Biochemist: The target is a DUF771 domain-containing protein from Enterococcus: MATQQIEAKVTIDIPDNLILVERVRLKELEDKEFAGQTFTMKDFSARANRSSTWLKDNILNNPSLIKKLDVENGGWVYYPYSQSDRWLFKSQGLIEFIDNELWKYLRRET

The starting antibody Fv, with its heavy chain (HC) and light chain (LC) each numbered sequentially, is: VH: QVQLQESGPGLVKPSQTLSLTCSFSGFSLTTFNVAYGWIRQPSGKGLEWLAYIDSEDEKYYNPSLKSRLTISKDTSKNQVSLKITSVTAADTAVYFCARDRTGSLDYWGQGTLVTVSS VL: DIQMTQSTSSLSASVGDRVTITCRASQRLDHFLAWYQQKPGKAVKLLIYYVAVLRSGVPSRFSGSGSGTDYTLTISSLQQEDFATYFCQQQYTASQTFGQGTKLEIK

Predicted starting complex, target first:
Amino acid sequence: MATQQIEAKVTIDIPDNLILVERVRLKELEDKEFAGQTFTMKDFSARANRSSTWLKDNILNNPSLIKKLDVENGGWVYYPYSQSDRWLFKSQGLIEFIDNELWKYLRRET
Amino acid sequence: QVQLQESGPGLVKPSQTLSLTCSFSGFSLTTFNVAYGWIRQPSGKGLEWLAYIDSEDEKYYNPSLKSRLTISKDTSKNQVSLKITSVTAADTAVYFCARDRTGSLDYWGQGTLVTVSS
Amino acid sequence: DIQMTQSTSSLSASVGDRVTITCRASQRLDHFLAWYQQKPGKAVKLLIYYVAVLRSGVPSRFSGSGSGTDYTLTISSLQQEDFATYFCQQQYTASQTFGQGTKLEIK
Repeated sequence: MATQQIEAKVTIDIPDNLILVERVRLKELEDKEFAGQTFTMKDFSARANRSSTWLKDNILNNPSLIKKLDVENGGWVYYPYSQSDRWLFKSQGLIEFIDNELWKYLRRET
Repeated sequence: QVQLQESGPGLVKPSQTLSLTCSFSGFSLTTFNVAYGWIRQPSGKGLEWLAYIDSEDEKYYNPSLKSRLTISKDTSKNQVSLKITSVTAADTAVYFCARDRTGSLDYWGQGTLVTVSS
Repeated sequence: DIQMTQSTSSLSASVGDRVTITCRASQRLDHFLAWYQQKPGKAVKLLIYYVAVLRSGVPSRFSGSGSGTDYTLTISSLQQEDFATYFCQQQYTASQTFGQGTKLEIK
């Protein structure tokens, strides 16, 4: 009728690239993401740590990227219709680009 | 599919007001960073922009014609309109509406001929 | 106002030729340069925007280049359907302006 139990101490190593976080805390951080917001050129420049000129020359006006980046084609850039119009970006697409793609253009000639 | 269709009077008498309407389909007039414009072409001549209005209702007019032009947008009807007051024979042209996006006029209407004649 | 100059009003060429059409701006345009094709009785078509970006559905024989004040449209191997009038246009300023046009005629 009584169950038998054996207690043991087990050490589990956390890899250097991982940390332990509370489930509730992780959820809170995920919910505070900038989902559904638009960013400006100032926001892009700050997050990329690059000037607006560099971003335009290497990313935004790059002929090989413009179609892919354009919101009409499923991208994240609301391209200005003229110089007098402002730059606007979908926040999630911009953040994903900085995390996953920007490094490719940083490797190019300084 | 994005389509633009101009509507106009065909014939207008001198000194009257010319009214043009552009109807859009397949596209909402509320999208960020888009403008809607009017261009005209007199017979055998080049293209002359007239005005455009953007999704935030900022309006721009050709300076040489500004005193006679009024552009407006009705988002509920998906329409953009242009009025030209005090017309003369010099206003005889084919009138085009166009969507201005990503630094270019990516969709144009077929054009509507307006003749100013007594 | 930015003036757009297409110095050649008319150009004759044969099918298969390489054709270059030029456009000069009165000041720098910072990528706000487009090329259009117009045929009698047809809607105007956008070919090239942002100097060199080919619009989807435009044949790859069309290309654009240039910077600063000098821009070109190139047709690498002219086809029968390419005989038309070609316009450049700037959108750098609010006063959008067109070149005078270059009519491409069959030789």

Structural biologist: All structures and outcomes here are computed rather than measured, so real binding may differ.

Biochemist: How does a variant with HC Arg101 to Ser and HC Thr102 to Ile stack up against the starting design?

Structural biologist: Far behind it in predicted binding, so the starting design stays. In its CDR-H3, HC Arg101 forms salt bridges with target Asp70 and Glu72, while HC Thr102 hydrogen-bonds to target Asp70 and rests against target Tyr79. The variant cannot be placed reliably on the target. Losing a positive charge beside those carboxylates is a plausible cause, but this pair alone cannot separate the two substitutions.

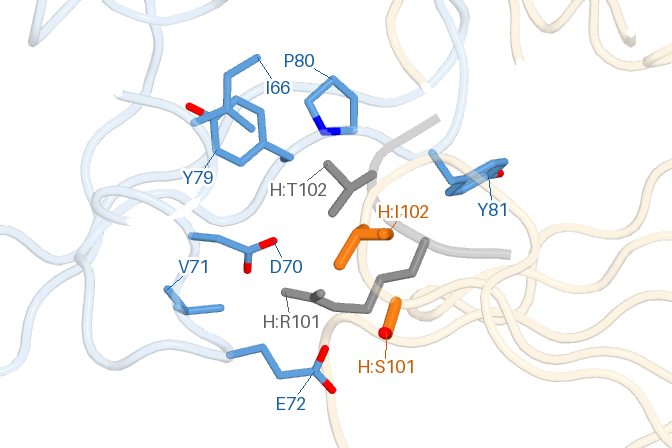
HC Arg101 to Ser and HC Thr102 to Ile, overlaid on the earlier pose near target Asp70, Glu72 and Tyr79, with old side chains gray, new ones orange and target residues blue. Each close-up shows one of several predicted models, with close polar atoms joined by dashes; the text goes by what most predictions agree on, which may be fewer bonds.

Biochemist: Suppose someone changes HC Asp54 to Asn. Is that an upgrade for binding?

Structural biologist: No, the prediction is more of a wash, and Asp stays. Either residue at this CDR-H2 position touches target Tyr81 and hydrogen-bonds to it. The neutral amide removes a negative charge near target Asp85, but that repulsion apparently costs little.

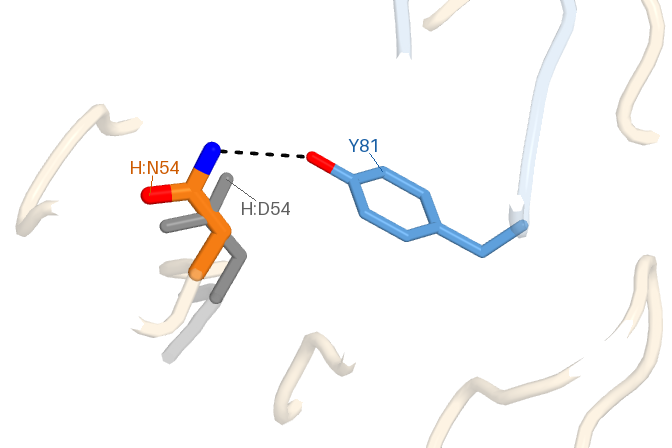
HC Asp54 to Asn, beside target Tyr81.

Biochemist: What does HC Arg101 to Tyr, together with HC Thr102 to Met, do to the strength of the complex?

Structural biologist: It is expected to weaken it greatly, so neither is kept. No dependable binding arrangement emerges to show new contacts. Tyr offers bulk but no charge to pair with target Asp70 and Glu72, and Met lacks the hydroxyl that bonds to that aspartate. Either loss could contribute.

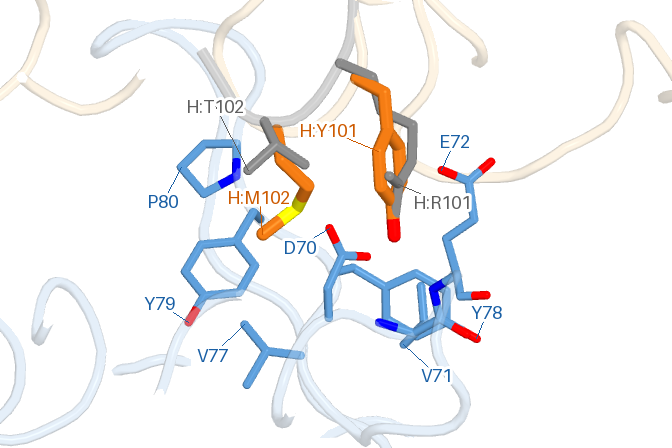
HC Arg101 to Tyr and HC Thr102 to Met, overlaid on the earlier pose near target Asp70, Glu72 and Tyr79.

Biochemist: How does HC Asn33 to Gly compare with the best design so far?

Structural biologist: Its computed binding falls far behind, and Asn stays. From CDR-H1, HC Asn33 hydrogen-bonds to the backbone of target Tyr78 and Arg86 and lies against target Tyr78 and Asp85. With Gly, the antibody's placement becomes uncertain. Removing the amide probably takes away an anchor, and glycine may also loosen the loop.

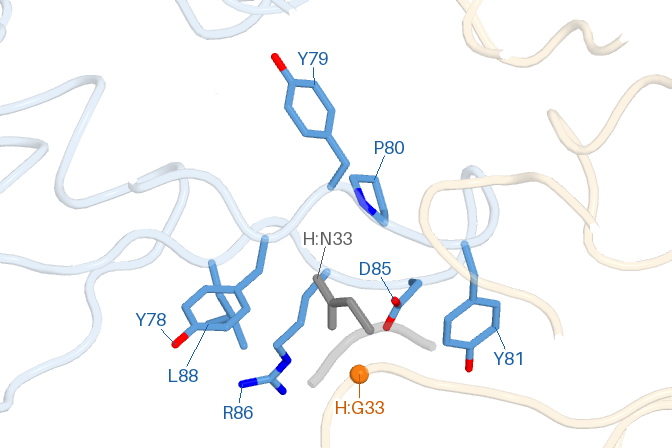
HC Asn33 to Gly, near target Tyr78, Asp85 and Arg86.

Biochemist: Would HC Thr102 to Ile on its own be an upgrade?

Structural biologist: Yes, a predicted upgrade, and it becomes the best design so far. Ile gives up the hydrogen bond to target Asp70 but still sits against target Tyr79, while LC Val53 loses touch with target Ile66. A larger, nonpolar side chain may suit the tyrosine ring better than a hydroxyl does. Since Ile helps alone, the earlier loss when it accompanies HC Arg101 to Ser probably comes from removing the arginine.

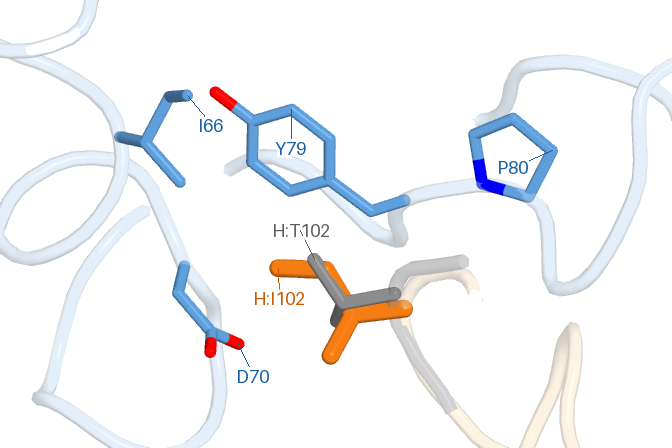
HC Thr102 to Ile, near target Ile66, Asp70 and Tyr79.

Biochemist: With that Ile in place, what does LC Phe32 to Ser do to the complex?

Structural biologist: It weakens the modelled complex severely, so Phe stays. The ring, in CDR-L1, lies against target Ser82 and Gln83, whereas the small Ser makes no lasting contact. LC Gln91 also loses its hydrogen bond to the target Tyr81 backbone, LC Tyr92 its contact with target Gln83, and HC Asn33 its contact with target Asp85. The ring seems to help seat this whole target loop.

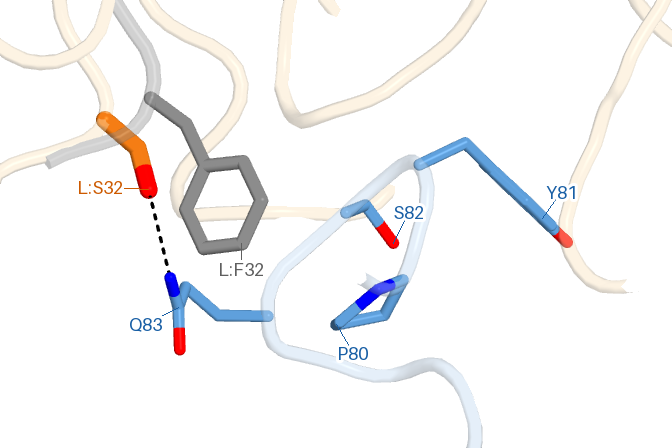
LC Phe32 to Ser, beside target Pro80 through Gln83.

Biochemist: Where does HC Tyr60 to Pro stand against the best design so far?

Structural biologist: Roughly level in predicted binding, and it is not carried forward. This CDR-H2 tyrosine only grazes target Tyr81 and Ser84, and Pro has no consistent contact, though LC Phe32 now touches target Tyr81. Tolerating so drastic a substitution suggests a peripheral position.

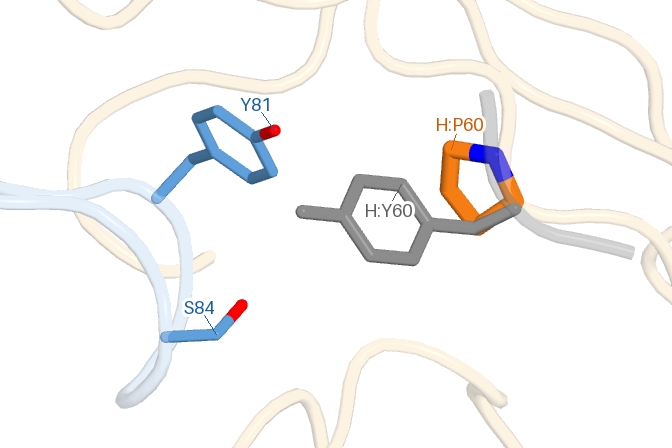
HC Tyr60 to Pro, near target Tyr81 and Ser84.

Biochemist: Suppose the substitution is HC Val34 to Tyr. Is that an upgrade?

Structural biologist: No, a large downgrade is predicted, and Val stays. Val only brushes target Tyr81, and Tyr finds no stable partner on the target. Next door, HC Asn33 shifts a hydrogen bond from the backbone of target Tyr78 to that of Tyr79 and leaves target Asp85, while HC Phe32 leaves target Thr38. LC His31 gains a hydrogen bond to target Asn61 and LC Phe32 reaches target Pro80, but these do not compensate. The bulky ring probably distorts CDR-H1.

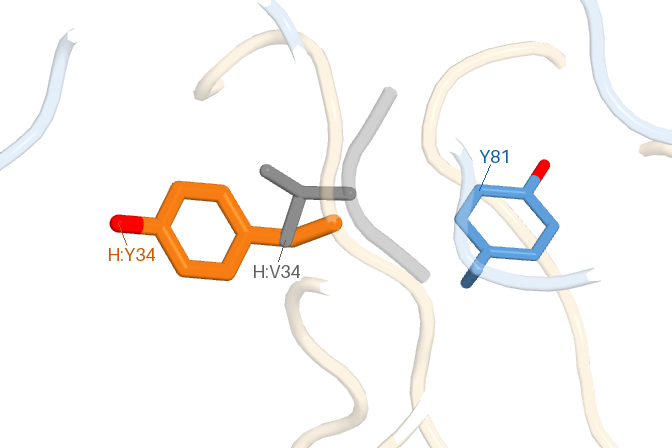
HC Val34 to Tyr, near target Tyr81.

Biochemist: What do HC Glu56 to Gly and LC Phe32 to Ile together do to binding strength?

Structural biologist: They weaken it in the prediction, and both are dropped. Gly removes the salt bridge from CDR-H2 to target Arg86. Ile keeps the ring's contact with target Gln83 but not with Ser82, and HC Asn33 picks up target Pro80. Each substitution gives something up, so the blame cannot be assigned to one.

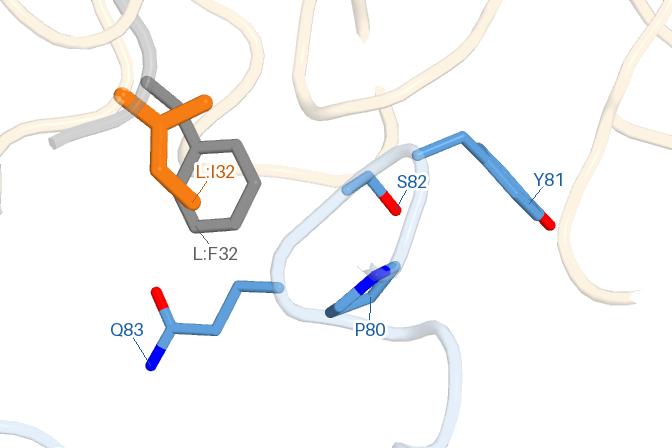
LC Phe32 to Ile, beside target Ser82 and Gln83.

Biochemist: How does LC Phe32 to His with LC Tyr49 to Trp stack up?

Structural biologist: Far behind the best design so far in expected binding, so neither is kept. His fails to hold target Ser82 and Gln83. In the framework, Trp settles against target Ile66, where Tyr only skims target Ile66 and Lys67. LC Tyr50 replaces LC His31 against target Asn61, and LC Gln91 again loses its bond to the target Tyr81 backbone. The resemblance to LC Phe32 to Ser makes His a suspect, though Trp may contribute.

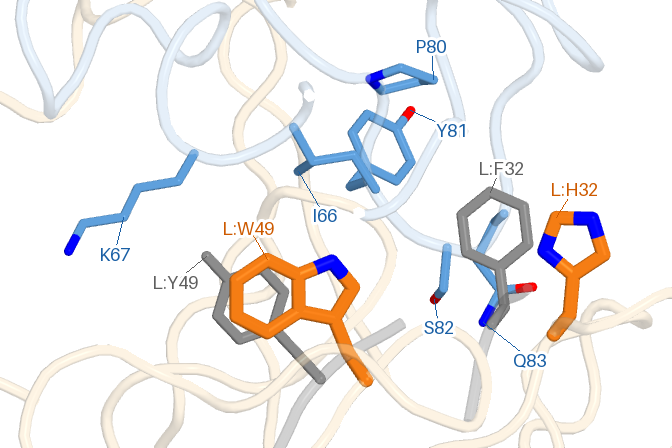
LC Phe32 to His and LC Tyr49 to Trp, with target Ile66, Lys67, Ser82 and Gln83.

Biochemist: Would HC Tyr52 to Phe be an upgrade?

Structural biologist: Yes, computed binding improves, making this the best design so far. The substitution removes only a hydroxyl from CDR-H2. Tyr leans on target Tyr81, while Phe has no persistent target contact, so the contacts do not explain the gain.

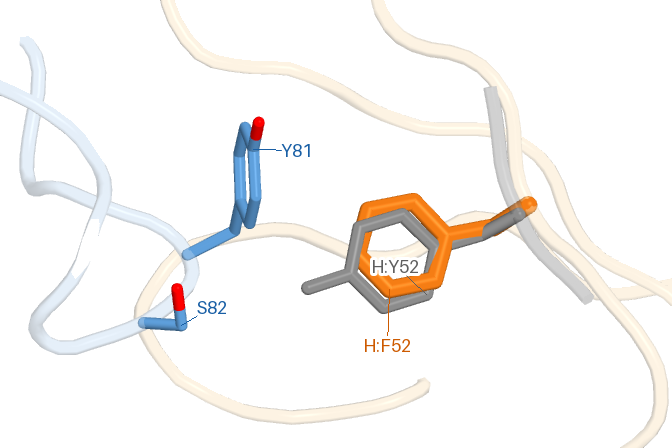
HC Tyr52 to Phe, near target Tyr81 and Ser82.

Biochemist: On that background, what does HC Asn33 to Trp do to the complex?

Structural biologist: It is predicted to weaken it, so Asn stays. Trp lies against target Val71 and Tyr78, and both its backbone and that of HC Val34 hydrogen-bond to target Tyr81. However, Asn's bonds to the target Tyr78 and Arg86 backbone disappear, HC Asp54 loses its bond to target Tyr81, and HC Phe32 parts from target Thr38. Taken with the Gly variant, this suggests that the site prefers a compact side chain able to bond to the target backbone.

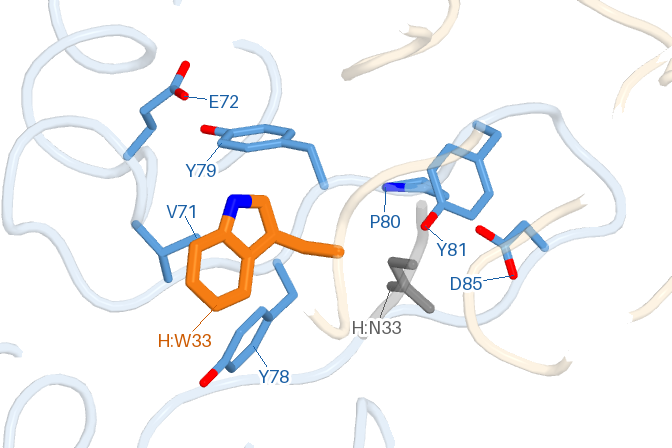
HC Asn33 to Trp, near target Val71, Tyr78 and Tyr81.

Biochemist: How does LC His31 to Asn compare with the best design so far?

Structural biologist: About level in modelled binding, and His is retained. Both residues touch target Asn61 from CDR-L1, and HC Ile102 gains a contact with target Asp70. Either polar side chain seems adequate here.

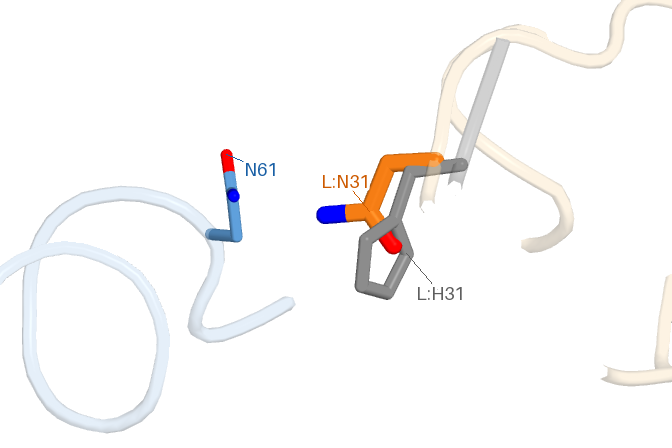
LC His31 to Asn, beside target Asn61.

Biochemist: Suppose someone changes LC Phe32 to Tyr. Is that an upgrade?

Structural biologist: No, it is expected to be a wash, so Phe stays. Tyr preserves the contacts with target Ser82 and Gln83, and HC Asn33 adds one with target Pro80. Ser, Ile and His all fail to keep that pair, so the six-membered aromatic ring is probably what matters, with the hydroxyl adding little.

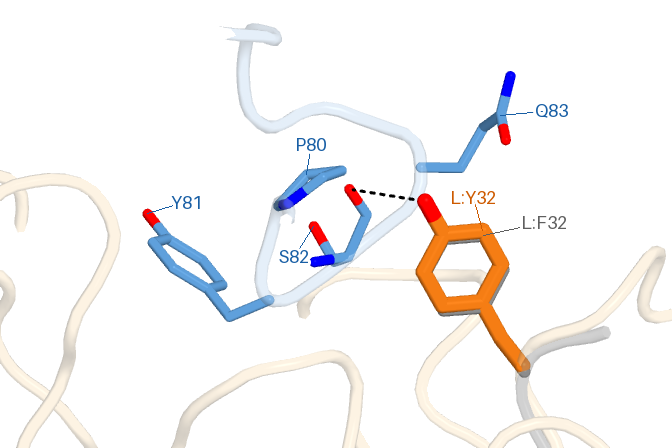
LC Phe32 to Tyr, beside target Ser82 and Gln83.

Biochemist: What do HC Ser55 to Tyr and HC Asp100 to Ala do to the strength of the complex?

Structural biologist: They are predicted to strengthen it, and both are kept. Ser has no regular target contact, whereas Tyr reaches from CDR-H2 to lie against target Tyr81 and hydrogen-bond to target Asp85. In CDR-H3, Ala only grazes target Tyr81, where Asp rests against it. HC Asn33 gains a hydrogen bond to target Asp85, HC Asp54 no longer sits close to that like charge, and LC Tyr50 reaches target Asn61. The new tyrosine is an appealing explanation, but removing a carboxylate beside an aromatic ring could also help, and neither substitution appears alone.

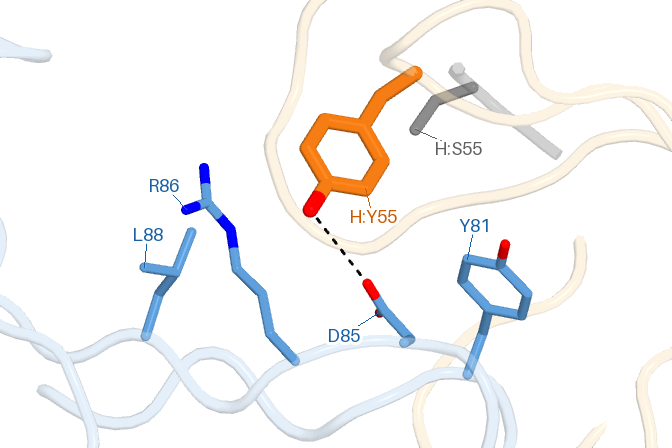
HC Ser55 to Tyr, near target Tyr81 and Asp85.

Biochemist: Which design comes out best overall?

Structural biologist: The one carrying HC Tyr52 to Phe, Ser55 to Tyr, Asp100 to Ala and Thr102 to Ile. It is predicted to bind far better than the start, with a confidently modelled interface: VH: QVQLQESGPGLVKPSQTLSLTCSFSGFSLTTFNVAYGWIRQPSGKGLEWLAFIDYEDEKYYNPSLKSRLTISKDTSKNQVSLKITSVTAADTAVYFCARARIGSLDYWGQGTLVTVSS VL: DIQMTQSTSSLSASVGDRVTITCRASQRLDHFLAWYQQKPGKAVKLLIYYVAVLRSGVPSRFSGSGSGTDYTLTISSLQQEDFATYFCQQQYTASQTFGQGTKLEIK

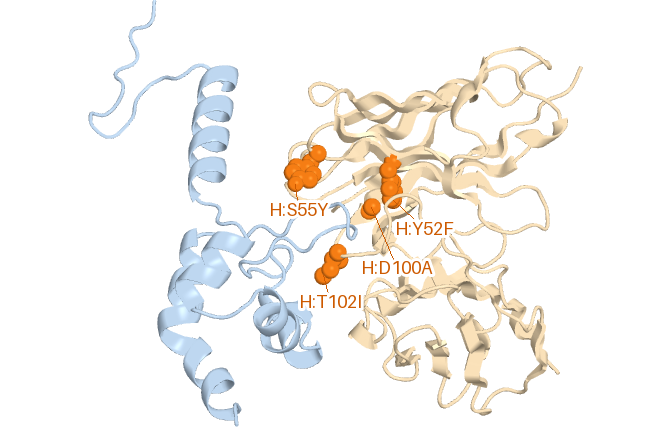
The whole final complex, with the target pale blue, the antibody pale orange and side chains that differ from the start as orange spheres.

Biochemist: So what does this target want from a binder?

Structural biologist: The predictions favor holding the target loop from Tyr78 to Arg86 with both chains: a compact amide at HC 33 to bond to its backbone, and Phe or Tyr at LC 32 beside target Ser82. They also appear to favor Arg at HC 101 facing target Asp70 and Glu72, with nonpolar Ile at HC 102 against target Tyr79. Around target Tyr81 and Asp85, they prefer Phe at HC 52 and the combination of Tyr at HC 55 with Ala at HC 100. Glu at HC 56 may be worth keeping for its salt bridge to target Arg86, while HC 54, HC 60 and LC 31 show some latitude. The predictions argue against Gly or Trp at HC 33, a bulky ring at HC 34, a small polar residue at LC 32 and, most likely, losing the positive charge at HC 101.